# Fitting a nanobody to a TfoX N-terminal domain protein

The target is a TfoX N-terminal domain-containing protein from Bacillaceae. Its binding site is built largely from loops, bordered by strands and helices.

Target sequence: MEGTIERFESLRTELINHYEATKGSIFGHKGLKVQGKVFVFYNEPNIVVKLKSDDVVRALKLNGAKNFDPMGGKPMREWVEIPYGDHQQWFEYSLKGMAYVKSLLKK

Starting nanobody: QVQLVETGGGLVQAGGSLRLSCAASGSTSSIAMLGWFRQAPGKEREFVATITVSDGTTYYADSVKGRFTISRDNGKNMVYLQMHSLKPEDTAIYYCAALVPSPYRGRGLDEYWGQGTQVTVSS

Computed backbone of the complex, before any changes:
Amino acid sequence: MEGTIERFESLRTELINHYEATKGSIFGHKGLKVQGKVFVFYNEPNIVVKLKSDDVVRALKLNGAKNFDPMGGKPMREWVEIPYGDHQQWFEYSLKGMAYVKSLLKK
Amino acid sequence: QVQLVETGGGLVQAGGSLRLSCAASGSTSSIAMLGWFRQAPGKEREFVATITVSDGTTYYADSVKGRFTISRDNGKNMVYLQMHSLKPEDTAIYYCAALVPSPYRGRGLDEYWGQGTQVTVSS
Repeated sequence: MEGTIERFESLRTELINHYEATKGSIFGHKGLKVQGKVFVFYNEPNIVVKLKSDDVVRALKLNGAKNFDPMGGKPMREWVEIPYGDHQQWFEYSLKGMAYVKSLLKK
Repeated sequence: QVQLVETGGGLVQAGGSLRLSCAASGSTSSIAMLGWFRQAPGKEREFVATITVSDGTTYYADSVKGRFTISRDNGKNMVYLQMHSLKPEDTAIYYCAALVPSPYRGRGLDEYWGQGTQVTVSS
């Protein structure tokens, strides 16, 4: 659906123009970086965002959200796939992901 | 660690066909996705096609849709890019790539890259 990528591109533009994010990608998937590290990317029709543990627990309560599982049976505990049905929550969780990834880099 | 070796590049006339192969070795059971990327002179490396190992789902760049097909051999850790209707703008170094989750930490995604193979399409 054309609406799904357009929603991500709008979020992408906002985070680049008004926050600390820069353009990025991982393995051909459009995404966003903070200080050179990817914190969110588009995995049609969903986003995948890296979150600290309490934000993971909260995000997983969203309808259809699940840990990112590219291996099929070994879900990644800090990455949450958030479907288009929850797209109104994408910006909030992307901000949480940006803050989390930034916090890991100060060490 | 994953090692990737591309073969099958070469010189081909516009309109022609070519098949690239990539052999993966090392910790290959950890590979979540395989893909092809390319870099033309003076340009940034760009995505061409990806395939998800667990379910076979494929994605293509708009510039190659309908002309290129990514596929893999089950159990052999080989990935292929079949290219048809080649154009001079397809001239590039083509890289095989693997996306590997970091299972010991459960926290990261690592990218591994081959050395690349040259494809040159003459008019």

At the outset, target Phe27 lies among binder Met33, Phe37, Thr50, Ala97, Leu99 and Glu111, while CDR1 and CDR3 meet the target loop carrying Pro70, Met71 and Met76. Numbering runs sequentially along each chain, not by an antibody scheme.

All structures and outcomes here are computed predictions, plausible but untested by experiment. Each design is made from, and compared with, the best so far, called the parent.

## G35T

What does G35T do to predicted affinity for the target?

Prediction: It lowers it sharply, and the parent stays. Binder Gly35 in CDR1 grazes target Phe27; with threonine, no reliable complex emerges. A branched side chain may take up room that the ring needs.

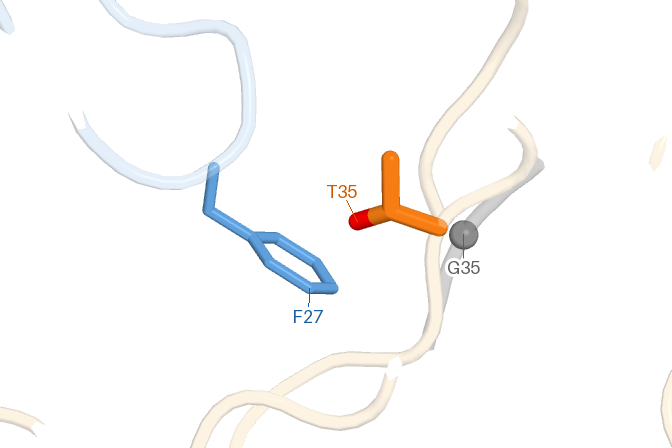
G35T laid onto the parent's pose near target Phe27, with the old residue gray, the new one orange and the target's residues blue. Each close-up shows one of several predicted models, with close polar atoms joined by dashes; only those that persist from model to model count as bonds in the text.

## S54G

Could S54G cost the binder some of its modelled grip?

Prediction: No, the grip tightens, and this design becomes the parent. Binder Ser54 in CDR2 only brushes target Pro70, Met71 and Gly72, whereas glycine forms a backbone-to-backbone hydrogen bond with Pro70. Binder Thr52 also settles against that proline, though binder Leu109 leaves target Phe41. Glycine's small size and flexibility probably let the backbones approach.

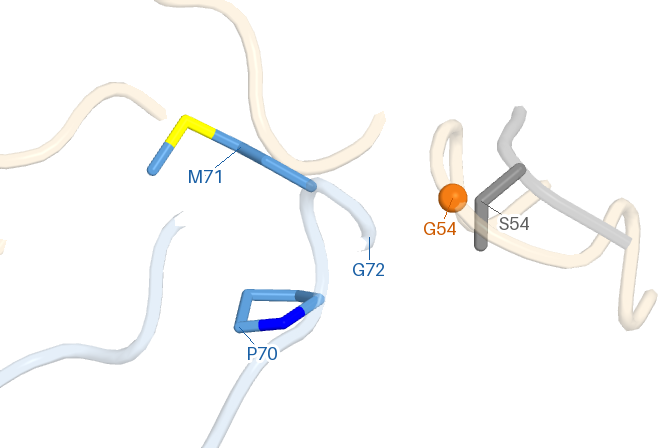
S54G beside target Pro70, Met71 and Gly72.

## L34F, G54E and R107K

Do L34F, G54E and R107K make this a weaker binder in the model?

Prediction: Yes, far weaker, so the parent stays. In the parent, binder Leu34 skims target Phe27, while the backbones of binder Gly54 and Arg107 bond to target Pro70 and Lys50, respectively. The new design cannot be placed with confidence. Losing the glycine is a plausible cause, but the swaps are not tested separately.

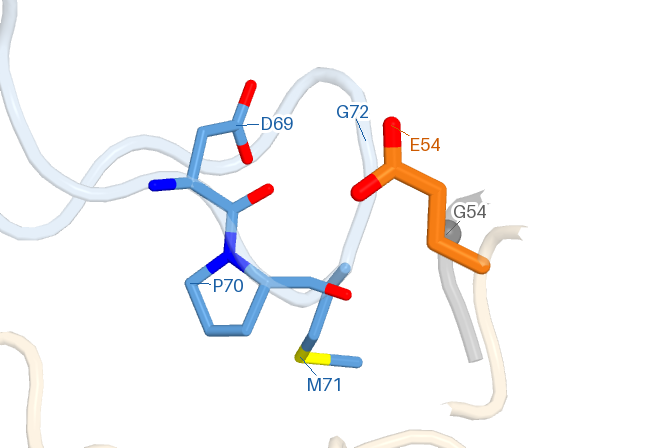
G54E beside target Asp69, Pro70, Met71 and Gly72.

## M33I, L34N and T52S

Should you expect M33I, L34N and T52S to leave binding intact, or change it?

Prediction: Change it, much for the worse; none is kept. The parent's Met33 rests on target Phe27 and His29, its Leu34 grazes Phe27, and its Thr52 meets target Pro70. With isoleucine, asparagine and serine in their places, there is no dependable complex from which to trace the cause.

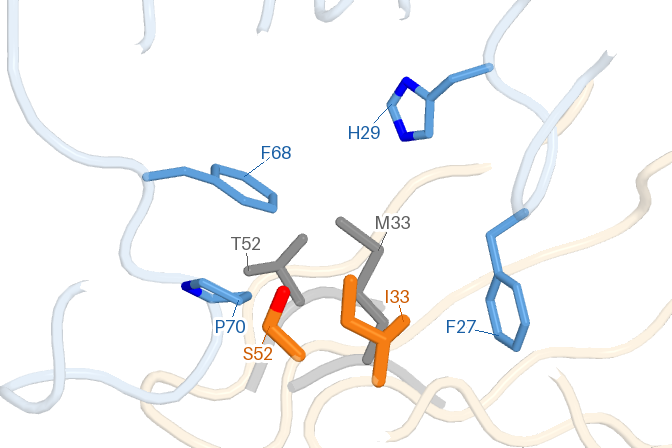
M33I and T52S with target Phe27, His29, Phe68 and Pro70.

## G108F and L109M

What do G108F and L109M do to computed affinity?

Prediction: They raise it, and both carry forward. Binder Gly108 in CDR3 hardly reaches target Lys50 and Trp79. Phenylalanine lies against target Val101, Leu104, Leu105, Lys37 and Lys50, where aliphatic side chains and lysine's hydrocarbon stem can suit a ring. Binder Met109 keeps leucine's contact with target Met76 and adds Ile26, Phe41 and Trp79, while binder Glu111 loses target Ile26. Burying more nonpolar surface probably explains the joint gain.

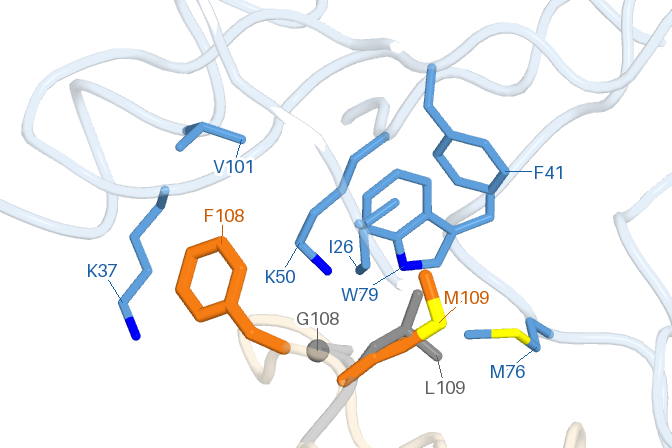
G108F and L109M with target Ile26, Lys37, Phe41, Lys50, Met76, Trp79 and Val101.

## T52F and V53A

Could T52F and V53A loosen the predicted grip?

Prediction: No, it tightens, giving a new parent. Where binder Thr52 meets only target Pro70, phenylalanine also reaches His29 and Phe68, plausibly good company for an aromatic ring. Binder position 53 stays at the fringe of Pro70. Binder Met33 gains target Phe68, binder Phe47 gains target Phe27, and the backbone of binder Gly106 bonds to target Tyr100, although binder Met109 loses target Phe41.

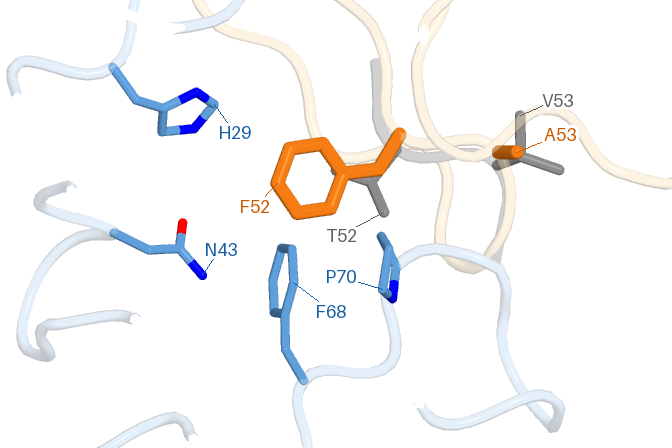
T52F and V53A with target His29, Asn43, Phe68 and Pro70.

## A53W and M109F

Is the binder expected to be weaker with A53W and M109F?

Prediction: Yes, weaker, and the parent stays. Despite its bulk, binder Trp53 only brushes target Pro70, as alanine does. Binder Phe109 keeps target Met76 and Trp79 and adds Ile26. The cost may lie elsewhere: binder Ser29 loses its backbone bond to target Lys74, and binder Met33 and Thr50 part from target Phe68 and Phe27, respectively.

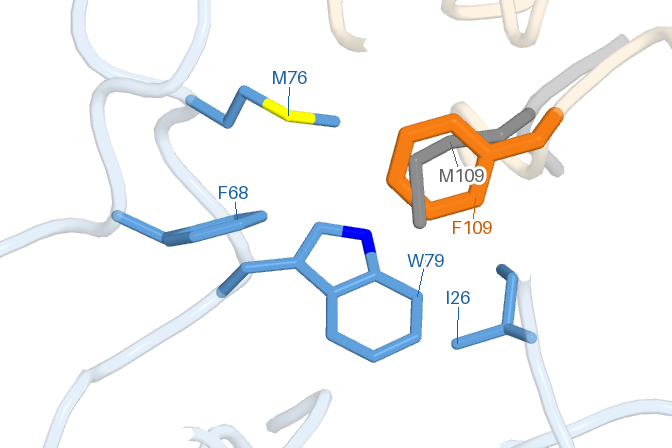
M109F with target Ile26, Phe68, Met76 and Trp79.

## S30R, P101S and E111I

Would you expect S30R, P101S and E111I to preserve binding, or alter it?

Prediction: Alter it, for the better; all three join the parent. Binder Arg30 lies against target Met71, which serine only grazes. Binder Ser101 keeps proline's contact with target Met76 but gives up Met71. Binder Ile111 meets target Phe27, as glutamate does, perhaps offering the ring a more suitable, nonpolar neighbor. No single swap can claim the gain.

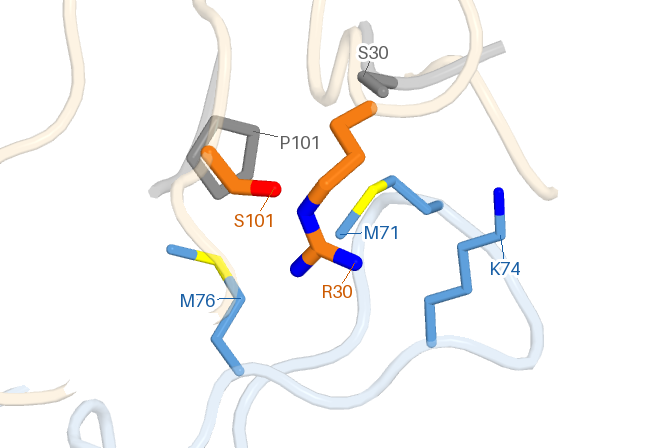
P101S and S30R with target Met71, Lys74 and Met76.

## T50I, F52W and I111Q

How do T50I, F52W and I111Q affect predicted affinity?

Prediction: They lower it and are dropped. Binder positions 50 and 111 still touch target Phe27. Binder Trp52 keeps target Phe68 and Pro70 but trades His29 for Asn43. Binder Met33 gains target Pro70, while binder Phe47 loses target Phe27. The fit around Phe27 and His29 may be poorer.

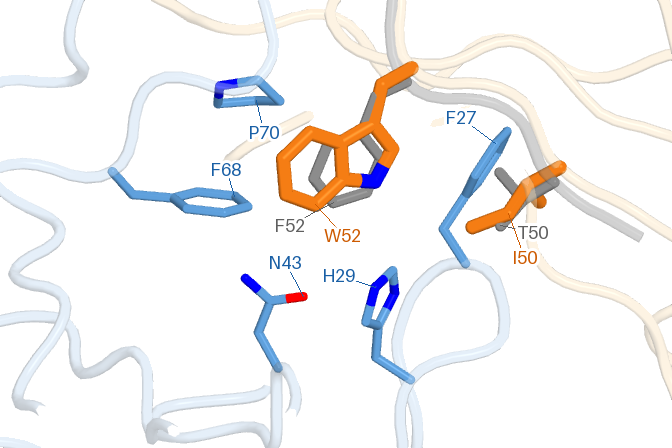
F52W and T50I with target Phe27, His29, Asn43, Phe68 and Pro70.

## G54S and S101V

Could G54S and S101V cost the binder some computed grip?

Prediction: Yes, the grip loosens greatly, and the parent stays. Binder Ser54 retains the backbone bond to target Pro70, adds another hydrogen bond to it, and presses against Pro70 and Met71. Binder Val101 touches target Met71 as well as Met76. These gains do not explain the drop, but CDR1 may be displaced: binder Ser29, Arg30 and Met33 lose target Lys74, Met71 and Phe68, respectively.

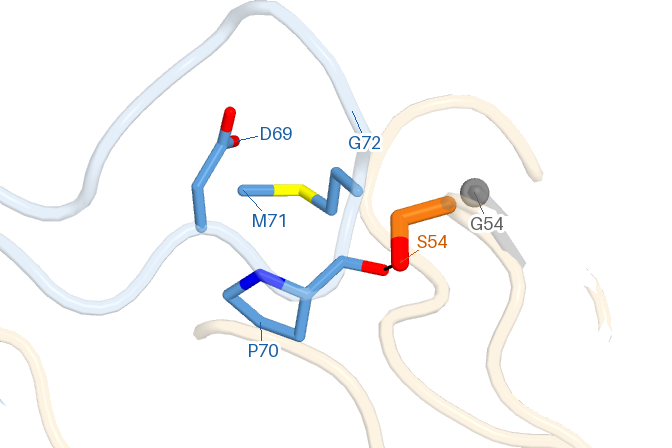
G54S beside target Asp69, Pro70, Met71 and Gly72.

## G35L, A53V and S101G

Do G35L, A53V and S101G weaken modelled binding?

Prediction: Yes, severely; none is kept. The parent's Gly35 skims target Phe27, its Ala53 skims target Pro70 and Met71, and its Ser101 rests on target Met76. The new design finds no convincing placement. Crowding at binder position 35 would echo G35T, though the other swaps may contribute.

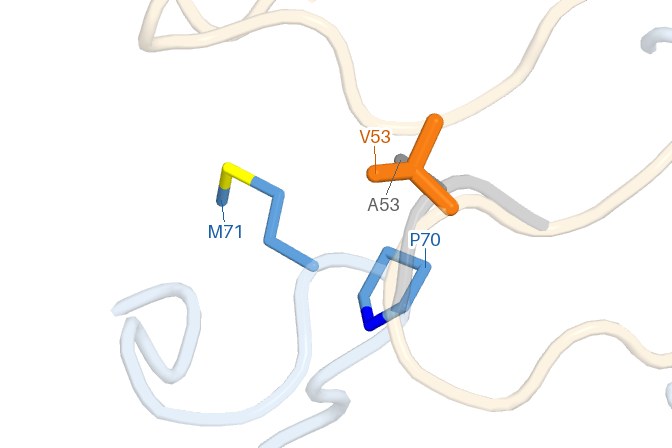
A53V laid onto the parent's pose near target Pro70 and Met71.

## F108S and I111H

Should you expect binding to stay the same with F108S and I111H?

Prediction: No, it changes greatly for the worse, and the parent stays. Binder Ser108 merely brushes target Lys37, giving up phenylalanine's contacts with target Lys50, Val101, Leu104 and Leu105. Binder His111 still meets target Phe27. Uncovering the nonpolar patch is the likelier cause.

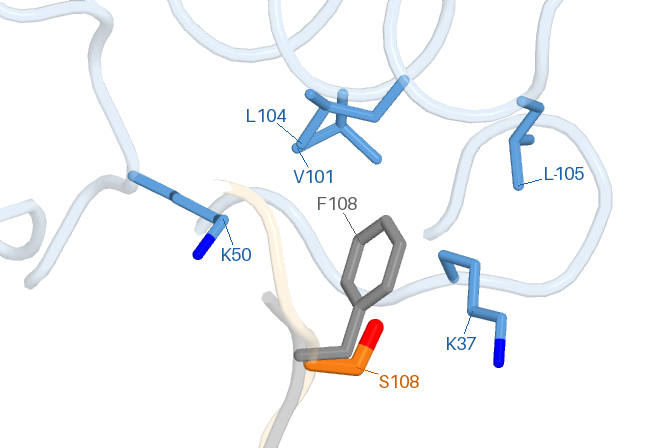
F108S with target Lys37, Lys50, Val101, Leu104 and Leu105.

## G106I

What does G106I do to expected affinity?

Prediction: It lowers it steeply, so glycine stays. Binder Gly106 bonds through its backbone to target Glu78; isoleucine only grazes Glu78 and Leu104. Binder Arg105 loses its hydrogen bond to target Ser53, and binder Tyr59 shifts from target His29 and Asn43 to Gly28. A branched residue may distort this part of CDR3 and shift the wider interface.

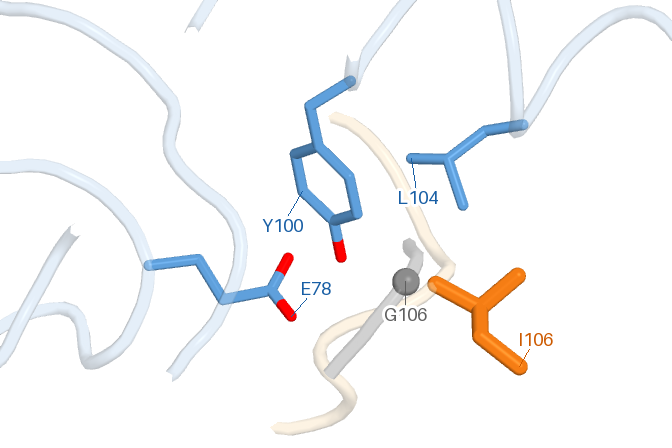
G106I with target Glu78, Tyr100 and Leu104.

## M33I, G54S and F108R

Might M33I, G54S and F108R loosen the modelled grip?

Prediction: Yes, drastically, and the parent stays. No trustworthy complex emerges. The swaps alter three of the parent's footholds: Met33 on target Phe27, His29 and Phe68; Gly54 on target Pro70; and Phe108 on the patch around target Val101. Target Lys37 and Lys50 could repel arginine, but the other two swaps also appear in other much weaker predicted binders.

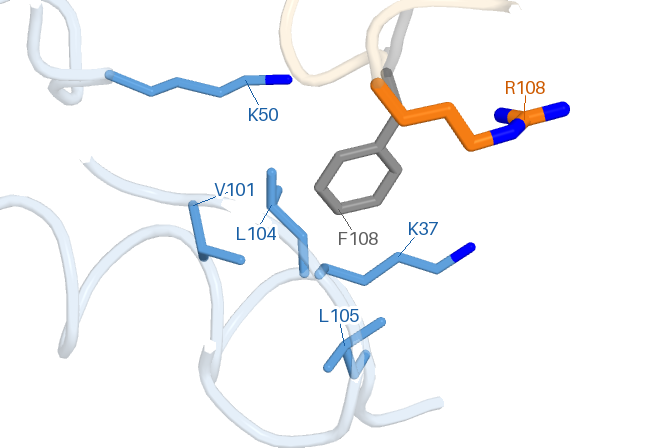
F108R with target Lys37, Lys50, Val101, Leu104 and Leu105.

## L99Y

Does L99Y make for a weaker predicted binder?

Prediction: Yes, a far weaker one, so leucine stays. Both side chains touch target Ile26 and Phe27, but other contacts rearrange. Binder Met33 trades target His29 for Ile26, binder Tyr59 loses its bond to target Asn43 and meets Gly28, and binder Ser101 gains target Met71. Tyrosine may be too bulky to fit without moving the binder.

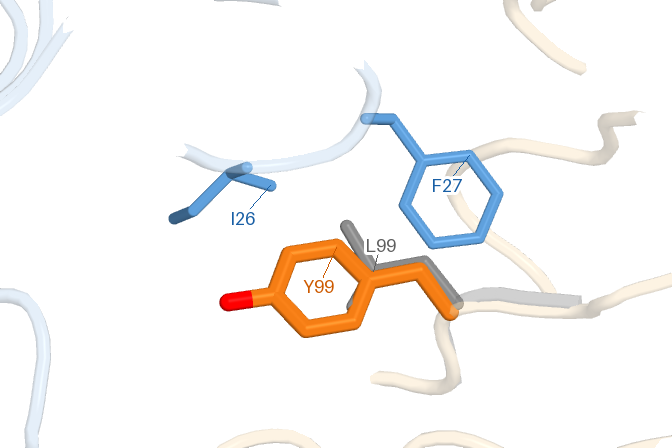
L99Y beside target Ile26 and Phe27.

## G54A and L99P

Should you expect G54A and L99P to leave binding intact, or change it?

Prediction: Change it, much for the worse; neither is kept. The nanobody sits differently: binder position 54 abandons its bond with target Pro70 for Phe27 and Trp79, while binder position 99 moves from target Ile26 and Phe27 to Pro70 and Met71. Both swaps restrict the backbone, which may disfavor the parent's arrangement.

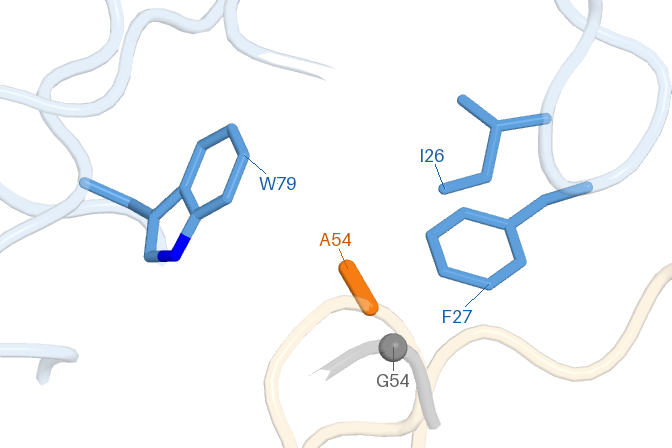
G54A with target Ile26, Phe27 and Trp79, the parent laid onto this design's pose.

## What the target wants

The best design comes from the S30R, P101S and E111I step and also carries T52F, V53A, S54G, G108F and L109M. It is predicted to bind far better than the start, with a confidently modelled interface.

Final sequence: QVQLVETGGGLVQAGGSLRLSCAASGSTSRIAMLGWFRQAPGKEREFVATIFAGDGTTYYADSVKGRFTISRDNGKNMVYLQMHSLKPEDTAIYYCAALVSSPYRGRFMDIYWGQGTQVTVSS

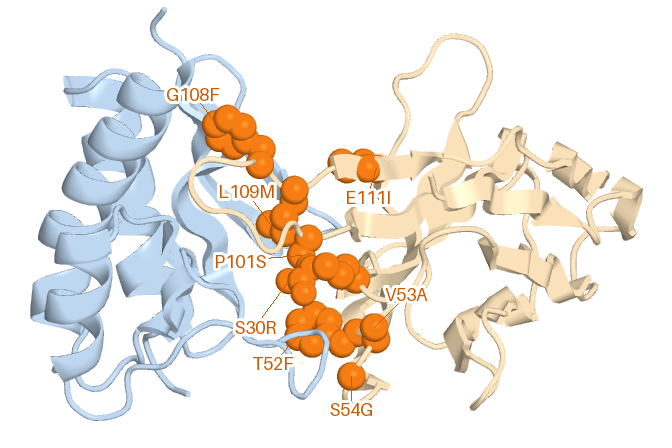
The whole final complex, with the target pale blue, the binder pale orange and side chains that differ from the start as orange spheres.

The predictions favor a snug, mostly nonpolar enclosure for target Phe27, formed by binder Met33, Phe37, Phe47, Thr50, Ala97, Leu99 and Ile111. They also favor designs with aromatic Phe52 against target His29, Phe68 and Pro70, aromatic Phe108 against target Val101, Leu104 and Leu105, and flexible Met109 against target Met76 and Trp79, although each of these arrives alongside another swap.

Single swaps support glycine at binder positions 35, 54 and 106, probably to leave room for target Phe27 and to allow backbone bonds to target Pro70 and Glu78. The predictions disfavor adding side chains at these glycines, placing tyrosine at binder position 99 and, less certainly, putting a small polar or positively charged residue at 108. They also discourage adding local contacts at the expense of CDR1's hold on the target.